The target is a bacterial DUF1330 domain-containing protein.

Target sequence: MAVFIVSRVDIAEPERMVEYMRAAPATVEAFGGRYVVRTGNIEVIEGTATCDRMVVLEFPTREQALAWYHSELYRPLRDLRWQVAKASILLLDASAVPAS

Starting nanobody binder, numbered sequentially along the chain: QVQLVESGGGMVQPGGSLRLSCAASGFTVSLQAMAWVRRAPGKGPEWVSTIEPRSGSTYYADSVKGRFTISRDNAKNTLYLQMNSLKPEDTALYYCARLVMYREGGRLIVELYWGQGTQVTVSS

A model of the two together, with the target as the first chain:
Amino acid sequence: MAVFIVSRVDIAEPERMVEYMRAAPATVEAFGGRYVVRTGNIEVIEGTATCDRMVVLEFPTREQALAWYHSELYRPLRDLRWQVAKASILLLDASAVPAS
Amino acid sequence: QVQLVESGGGMVQPGGSLRLSCAASGFTVSLQAMAWVRRAPGKGPEWVSTIEPRSGSTYYADSVKGRFTISRDNAKNTLYLQMNSLKPEDTALYYCARLVMYREGGRLIVELYWGQGTQVTVSS
């Protein structure tokens, strides 16, 4: 039904990252998305993987999620995030299993 | 001064059509991401449609795809939402929204501006 963008973020410049985090929600909303998880409170229960913050966005469709990510509206924030943080970002399609 | 004025709402029977307008002043519509958002009675805001600056690429919520069309008239600096095949669940207060990004000092700021809204009521 829905598509999720899952981001694991390690922050290099915390003060500038706050500016990103403050401004990004409006761009997500403009493409029909919403925040479902946005936290720095991360506890490792099993394994060794961790990060400074996790974000999960929900979009109605894959098209809208990718349109947001590549949009002219989001681009300046994406550029800022690239400067101040290192992120791993995955798109999860809960409605289908992609064939590779 | 940025101003957004929505109009064109009204009462219509199911299956009918309406065209909403959003007259903008204080900025150029084609250079901003513009959207329609609606709020049904007793519910939170629901995104309806977005048009990107410059390219004019358009996106729609699944609930309105194929029935609604977002467009703009750059000469009149006006955003439109053509609504066809209207359903009772389309009843809502419809808002025009502008998203703008700019730098103030060294900080990047994203702001969302809303109009007053125009009421659409679909009932038999």

All structures and binding changes described here are computational predictions, not experimental observations.

The first variant changed the binder's G to Y at position 106, in CDR3, where the glycine had only grazed target E19. It ranked worse than the starting design, which remained the parent sequence. The variant could not be placed on the target with confidence, so its contacts offered no explanation. Glycine permits backbone shapes that other residues resist, and the loop may have needed that freedom.

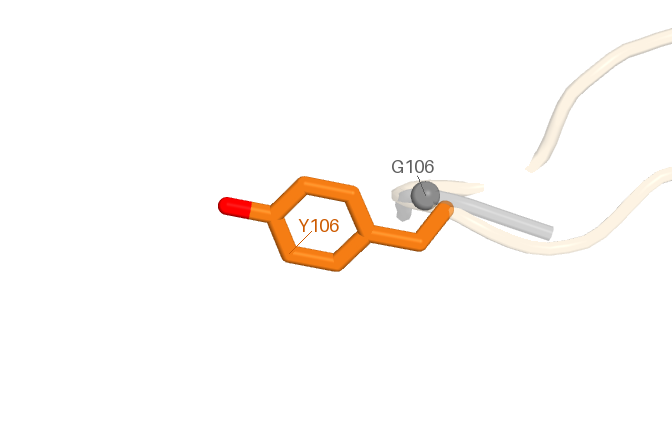
G to Y at position 106, with no target residue near enough to draw; close-ups show the old side chain in gray, the new one in orange and target residues in blue. In every panel, a dashed line is a polar contact in that particular model; the text follows the consensus of the predictions, so the two can differ.

Two CDR2 edits came next, T to F at position 50 and E to L at position 52. T50 had hydrogen-bonded to the backbone of target A30, and E52 had rested against target F31 and S71. Predicted binding was weaker, and no reliable complex emerged. A phenylalanine side chain cannot replace threonine's hydrogen bond, although either edit could have been responsible.

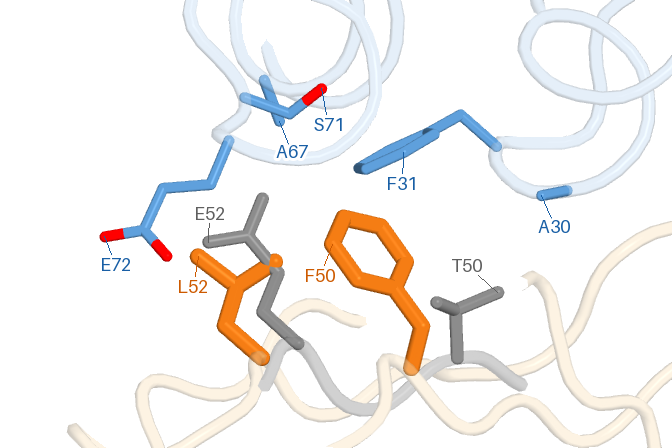
T to F at position 50 and E to L at position 52, beside target A30, F31 and S71.

Another variant combined E to D at position 52 with R to H at position 107. E52 had touched target F31 and S71, while R107, in CDR3, had lain against target E19 and near the like charge of target R22. This pair ranked worse, with an uncertain binding position. Aspartate keeps glutamate's charge but is shorter, so reach may have mattered, though the histidine's effect could not be separated.

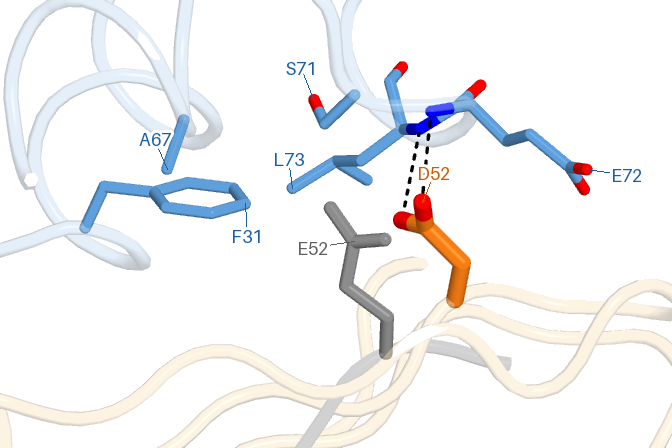
E to D at position 52, with target F31, S71, E72 and L73.

Adjacent CDR2 residues then changed, P to N at position 53 and R to K at position 54. The proline had packed against target E72, which the arginine only brushed. The variant ranked far better and became the parent sequence. N53 made no steady contact and K54 still only brushed E72, but the interface shifted around them. Binder E52 gained a hydrogen bond to the backbone of target L73, binder Q32 met that same leucine, and binder L112 reached target A26, while framework W47 lost its packing against target A30. Removing the rigid proline may have let the loop settle more favorably, though neither edit was tested alone.

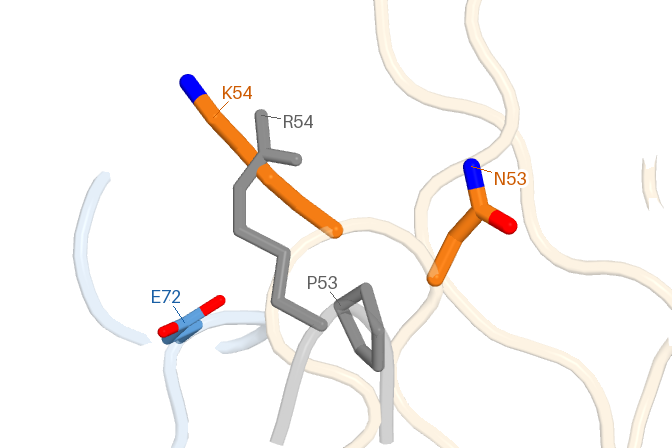
P to N at position 53 and R to K at position 54, near target E72.

The next edits were E to F at position 52 and Y to L at position 59, both in CDR2. E52 had packed against target S71 and E72 and hydrogen-bonded to the backbone of target E72 and L73, despite the nearby like charge. Y59 had rested on target F31 and A67. Predicted binding was far weaker, and no dependable arrangement was found. Losing the glutamate's hydrogen bonds, the tyrosine's broad ring or both could have accounted for this.

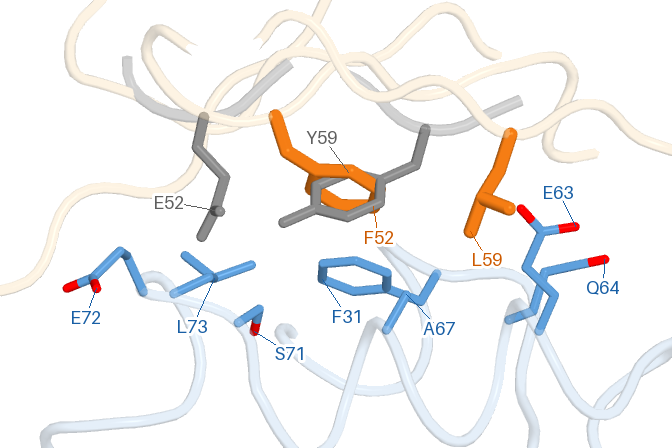
E to F at position 52 and Y to L at position 59, with target F31, A67, S71, E72 and L73.

In CDR1, Q to D at position 32 replaced a glutamine that had leaned on target L73. The variant ranked about the same and was not kept. D32 had no steady partner, binder R103 lost a salt bridge to target E19, and binder L112 left target A26. These contacts apparently contributed little on balance.

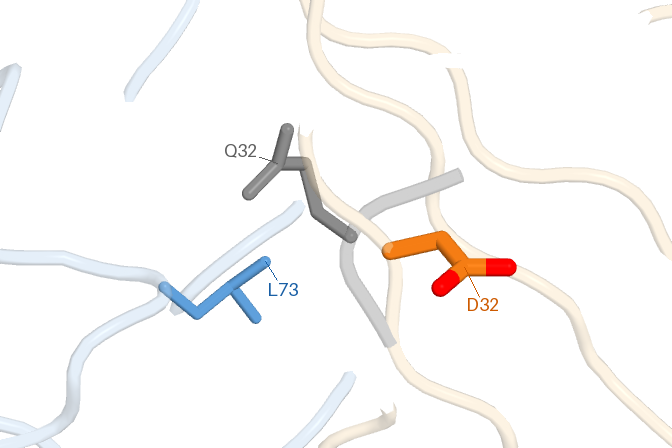
Q to D at position 32, beside target L73.

Four edits were then combined: Q to V at position 32, E to Y at position 52, K to A at position 54 and Y to V at position 59. Q32 had touched target L73, E52 had bonded to the target backbone at E72 and L73, K54 had grazed target E72, and Y59 had covered target F31 and A67. The result ranked far worse and could not be positioned reliably. Replacing E52 and Y59 together was again a plausible cause.

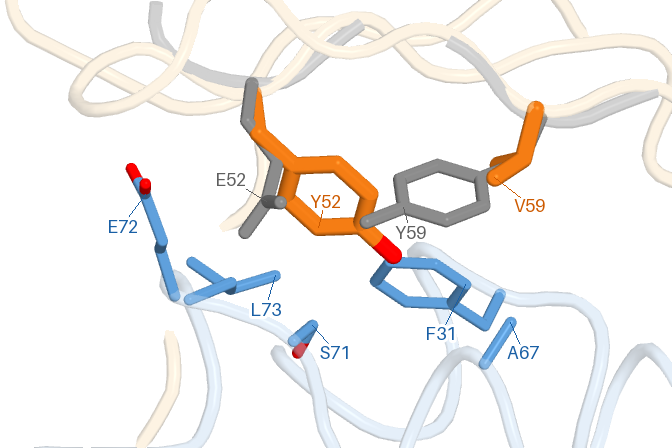
E to Y at position 52 and Y to V at position 59, overlaid on the earlier design's pose near target F31, A67, E72 and L73.

The following variant carried A to D at position 33, Y to F at position 59, R to P at position 103 and R to S at position 107. In CDR1, A33 had sat against target L73, while Y59 had contacted target F31 and A67. In CDR3, R103 had formed a salt bridge with target E19, and R107 had been near target R22. The variant was predicted to bind far worse and gave no trustworthy structure. A charge beside the target's leucine or a proline constraining CDR3 might each have been costly.

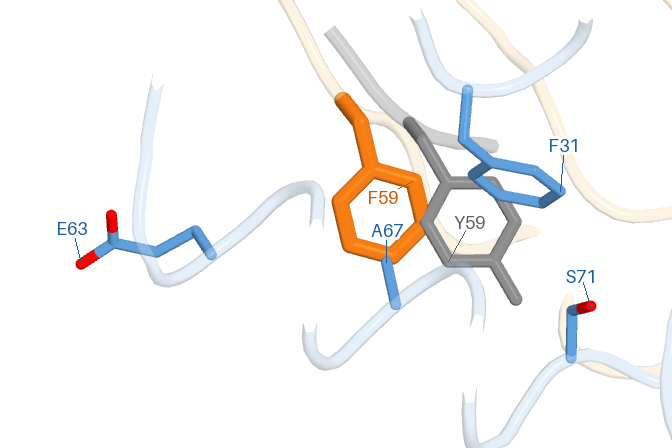
Y to F at position 59, with target F31, E63, A67 and S71.

A single CDR3 edit, L to M at position 112, altered a residue that had packed against A26 and E29 on a target helix. It ranked better and was carried forward. M112 retained only the contact with A26, while binder L99 gained one with target A30. The flexible, unbranched methionine may have let neighboring side chains fit the helix more comfortably.

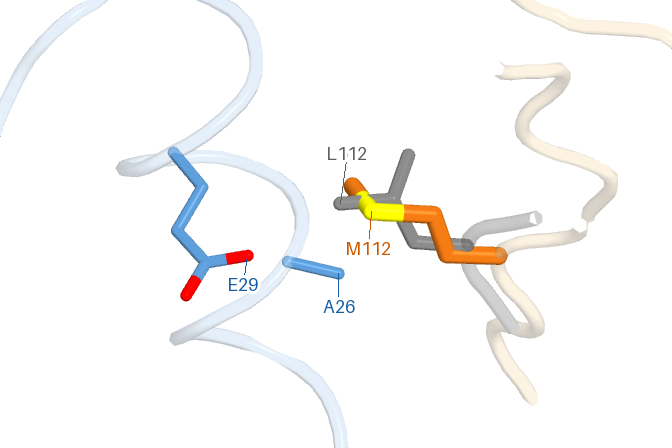
L to M at position 112, beside target A26 and E29.

This parent sequence received Q to D at position 32, N to A at position 53, V to A at position 100 and M to Q at position 101. Q32 had contacted target L73, and N53 had skimmed target E72. In CDR3, V100 had lacked a steady partner, whereas M101 had lain on target L73 and P76. Predicted binding was stronger, and all four edits were kept. D32 and A100 made no steady contact, A53 skimmed target E72, and Q101 lightly touched target E72, L73 and P76. Elsewhere, binder V110 reached target T27, and binder M112 moved from target A26 to E29. The contacts did not clearly explain the gain.

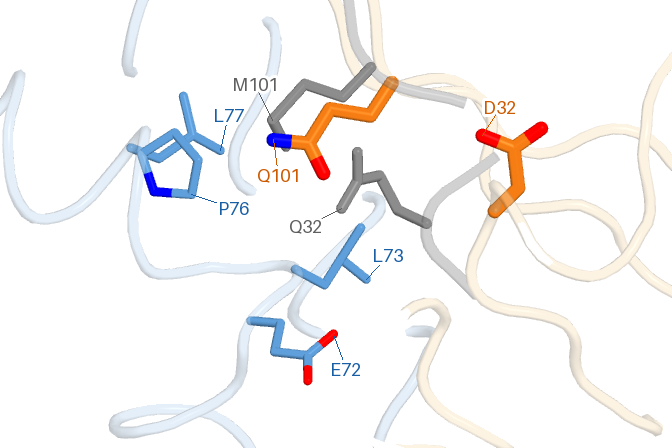
M to Q at position 101 and Q to D at position 32, with target E72, L73, P76 and L77.

Next came A to V at position 33, T to N at position 50, Q to K at position 101 and L to T at position 108. A33 had touched target L73, T50 had bonded to the backbone of target A30, and Q101 had brushed target E72, L73 and P76. L108, in CDR3, had packed against target P76 and L77 while its backbone bonded to target E19. The variant ranked far worse, with no convincing placement. Among several possible causes, the smaller, more polar threonine may have covered that nonpolar patch poorly.

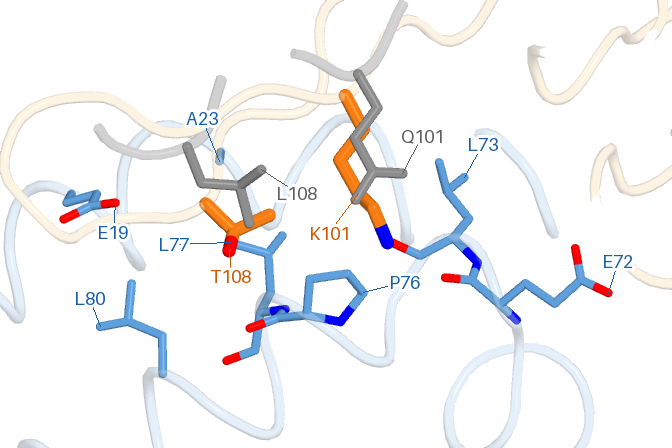
L to T at position 108 and Q to K at position 101, overlaid on the earlier design's pose near target E19, L73, P76 and L77.

Within CDR3, L to A at position 99 was paired with V to I at position 110. L99 had contacted target A26, A30 and L73, and V110 had contacted target A23 and T27. The pair was predicted to bind better, and this variant became the parent sequence. A99 kept only target L73, but I110 spanned target A23, A26, T27, L73 and L77. Binder M112 regained target A26 and framework W114 met target E29, although binder W47 lost packing against target A30. Shrinking one side chain may have made room for the other to fill the largely nonpolar surface between the target helices.

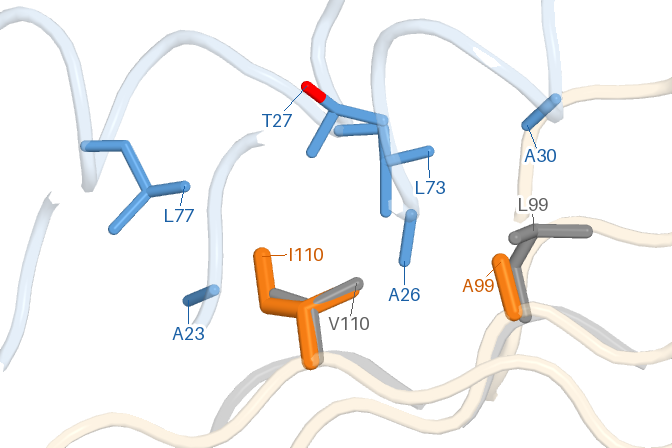
L to A at position 99 and V to I at position 110, among target A23, A26, T27, A30, L73 and L77.

The next variant made four edits: K to R at position 54, R to E at position 107, I to A at position 110 and M to K at position 112. K54 had touched target E72 and hydrogen-bonded to it through the binder backbone, and R107 had lain by target E19 and R22. I110 had spanned the target patch around A23 and L77, and M112 had covered target A26 and A30. Predicted binding was far weaker, and the complex was left uncertain. Trimming the isoleucine and putting a charge against the target's alanines probably undermined nonpolar packing.

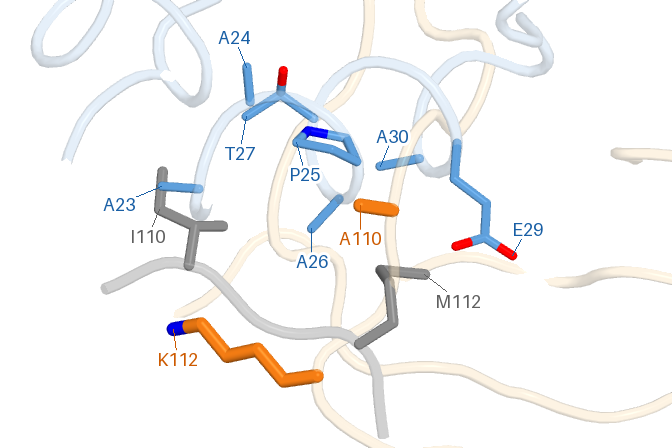
I to A at position 110 and M to K at position 112, overlaid on the earlier design's pose near target A23, A26, T27 and A30.

Larger side chains were introduced by A to I at position 53 and Q to F at position 101. The backbone of A53 had hydrogen-bonded to target E72, and Q101 had grazed target L73 and P76. This variant ranked worse. F101 packed against target P76, and binder E52 and L108 gained target F31 and L80, respectively. However, I53 had no steady contact, binder A33 and A99 both left target L73, and binder W47 lost its hydrogen bond to target A30. The added bulk may have nudged the binder away from more useful contacts.

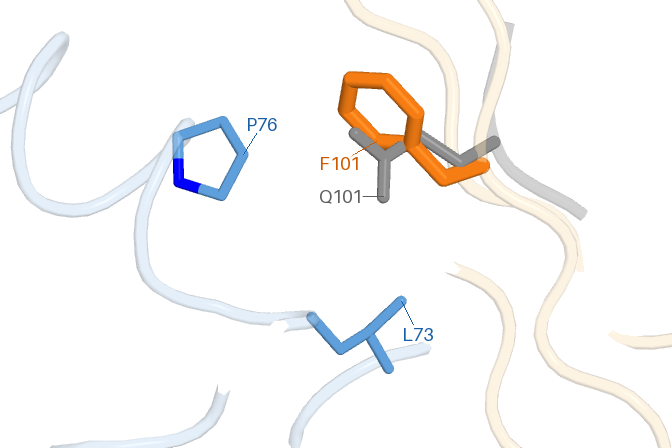
Q to F at position 101, with target L73 and P76.

Another combination joined E to P at position 52 with K to R at position 54, R to E at position 107 and I to A at position 110. E52 and K54 had bonded to the target loop containing E72, R107 had touched target E19, and I110 had bridged the target helices bearing A23 and L77. It ranked far worse, without a credible bound structure. Proline cannot supply glutamate's hydrogen bonds and alanine lacks isoleucine's reach, so separate parts of the interface may have suffered together.

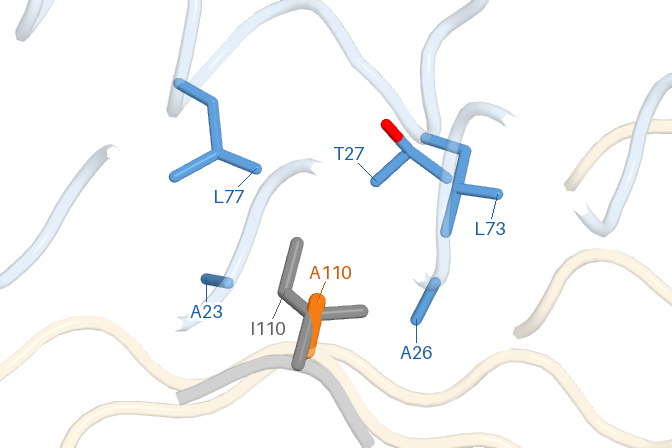
I to A at position 110, with target A23, A26, T27, L73 and L77.

The edit E to T at position 52 was made alone. The glutamate had rested on target S71 and E72 and bonded to the backbone of target E72 and L73. The variant was predicted to bind far worse. T52 merely brushed target F31, and binder A33 lost target L73. This isolated edit suggested that glutamate's reach to the target backbone was worth more than any repulsion from target E72 cost.

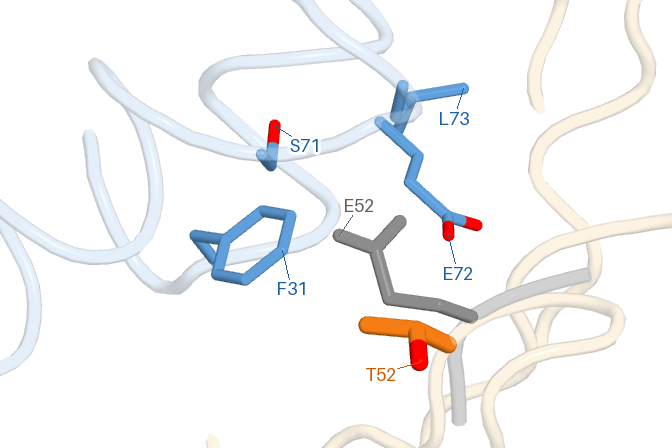
E to T at position 52, near target F31, S71, E72 and L73.

Two CDR3 edits followed, Q to M at position 101 and R to E at position 107. Q101 had lightly touched target L73 and P76, and R107 had rested on target E19 near the positive target R22. Predicted binding was about unchanged, and the parent sequence stayed. M101 packed against target L73 and P76, E107 kept target E19 and formed a salt bridge with R22, and binder E52 gained target F31. These contacts brought no clear benefit, perhaps partly because water competes with surface salt bridges and target E19 is itself negative.

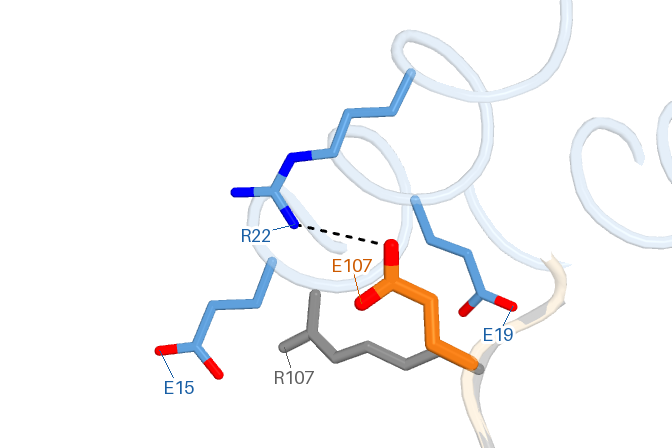
R to E at position 107, with target E15, E19 and R22.

A further variant carried A to Y at position 53, R to I at position 107, I to N at position 110 and E to Q at position 111. A53 had bonded through its backbone to target E72, R107 had touched target E19, I110 had covered the nonpolar patch, and E111 had skimmed target A26. It ranked far worse. N110 retained target A23 and T27 but lost A26, L73 and L77, and Y53 only grazed target E72. I107 and Q111 touched the same residues as their predecessors. Binder Q101 gained packing and a hydrogen bond at target L73, and binder E52 met target F31, but the losses at positions 53 and 110 probably outweighed these gains.

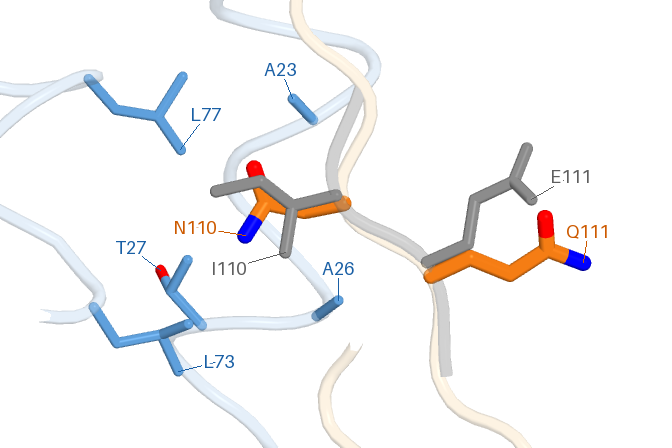
I to N at position 110 and E to Q at position 111, with target A23, A26, T27, L73 and L77.

Y to R at position 59 was then paired with A to S at position 99. Y59 had lain against target F31 and A67, and A99 against target L73. Predicted binding was far weaker, and the variant had no well-defined placement. Both edits put more polar groups against nonpolar target residues, so either could have contributed.

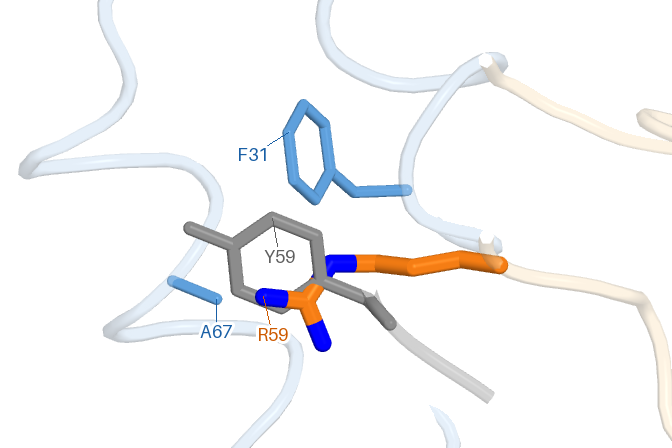
Y to R at position 59, beside target F31 and A67.

The best design overall was the variant that introduced A99 and I110, and it ranked far better than the start. It also carried D32, A53, K54, A100, Q101 and M112 from earlier parent sequences.

Its sequence was: QVQLVESGGGMVQPGGSLRLSCAASGFTVSLDAMAWVRRAPGKGPEWVSTIEAKSGSTYYADSVKGRFTISRDNAKNTLYLQMNSLKPEDTALYYCARAAQYREGGRLIIEMYWGQGTQVTVSS

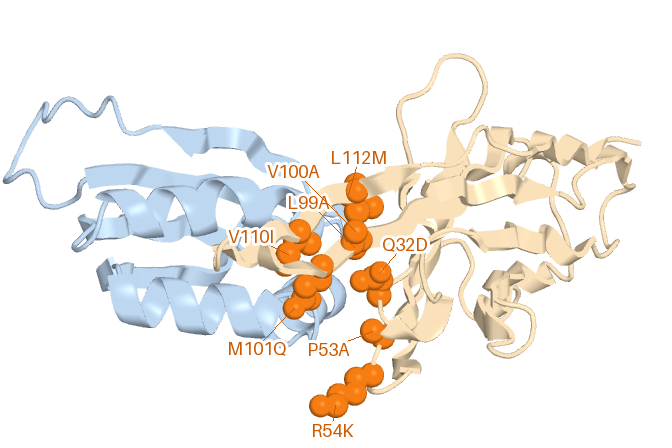
The whole final complex, with the target in pale blue, the binder in pale orange and side chains that differ from the start as orange spheres.

The predictions favored a binder that combined hydrogen bonds to the target loop at S71 to L73 with nonpolar packing on the neighboring helices. In CDR2, this meant glutamate at position 52, long enough to reach the target backbone; every variant that replaced it ranked lower. The backbones of binder A53, K54 and S55 bonded to target E72, and variants with bulky residues at position 53 fared poorly, though always alongside other edits. Binder W47 and T50 hydrogen-bonded to the backbone of target A30, while the aromatic Y59 covered target F31 and A67.

In CDR3, the predictions favored a substantial nonpolar side chain at position 110, with isoleucine reaching from target A23 to L77. Small alanines at binder positions 33 and 99 sat against target L73, leucine at 108 against target P76 and L77, and methionine at 112 against target A26 and A30. Binder positions 32, 101 and 107 allowed some variation, and a variant with an added salt bridge to target R22 ranked no better. The changes to avoid, judging mostly from combined edits, were replacing E52, shrinking I110, crowding position 53 and placing polar or charged side chains against the target's nonpolar surfaces.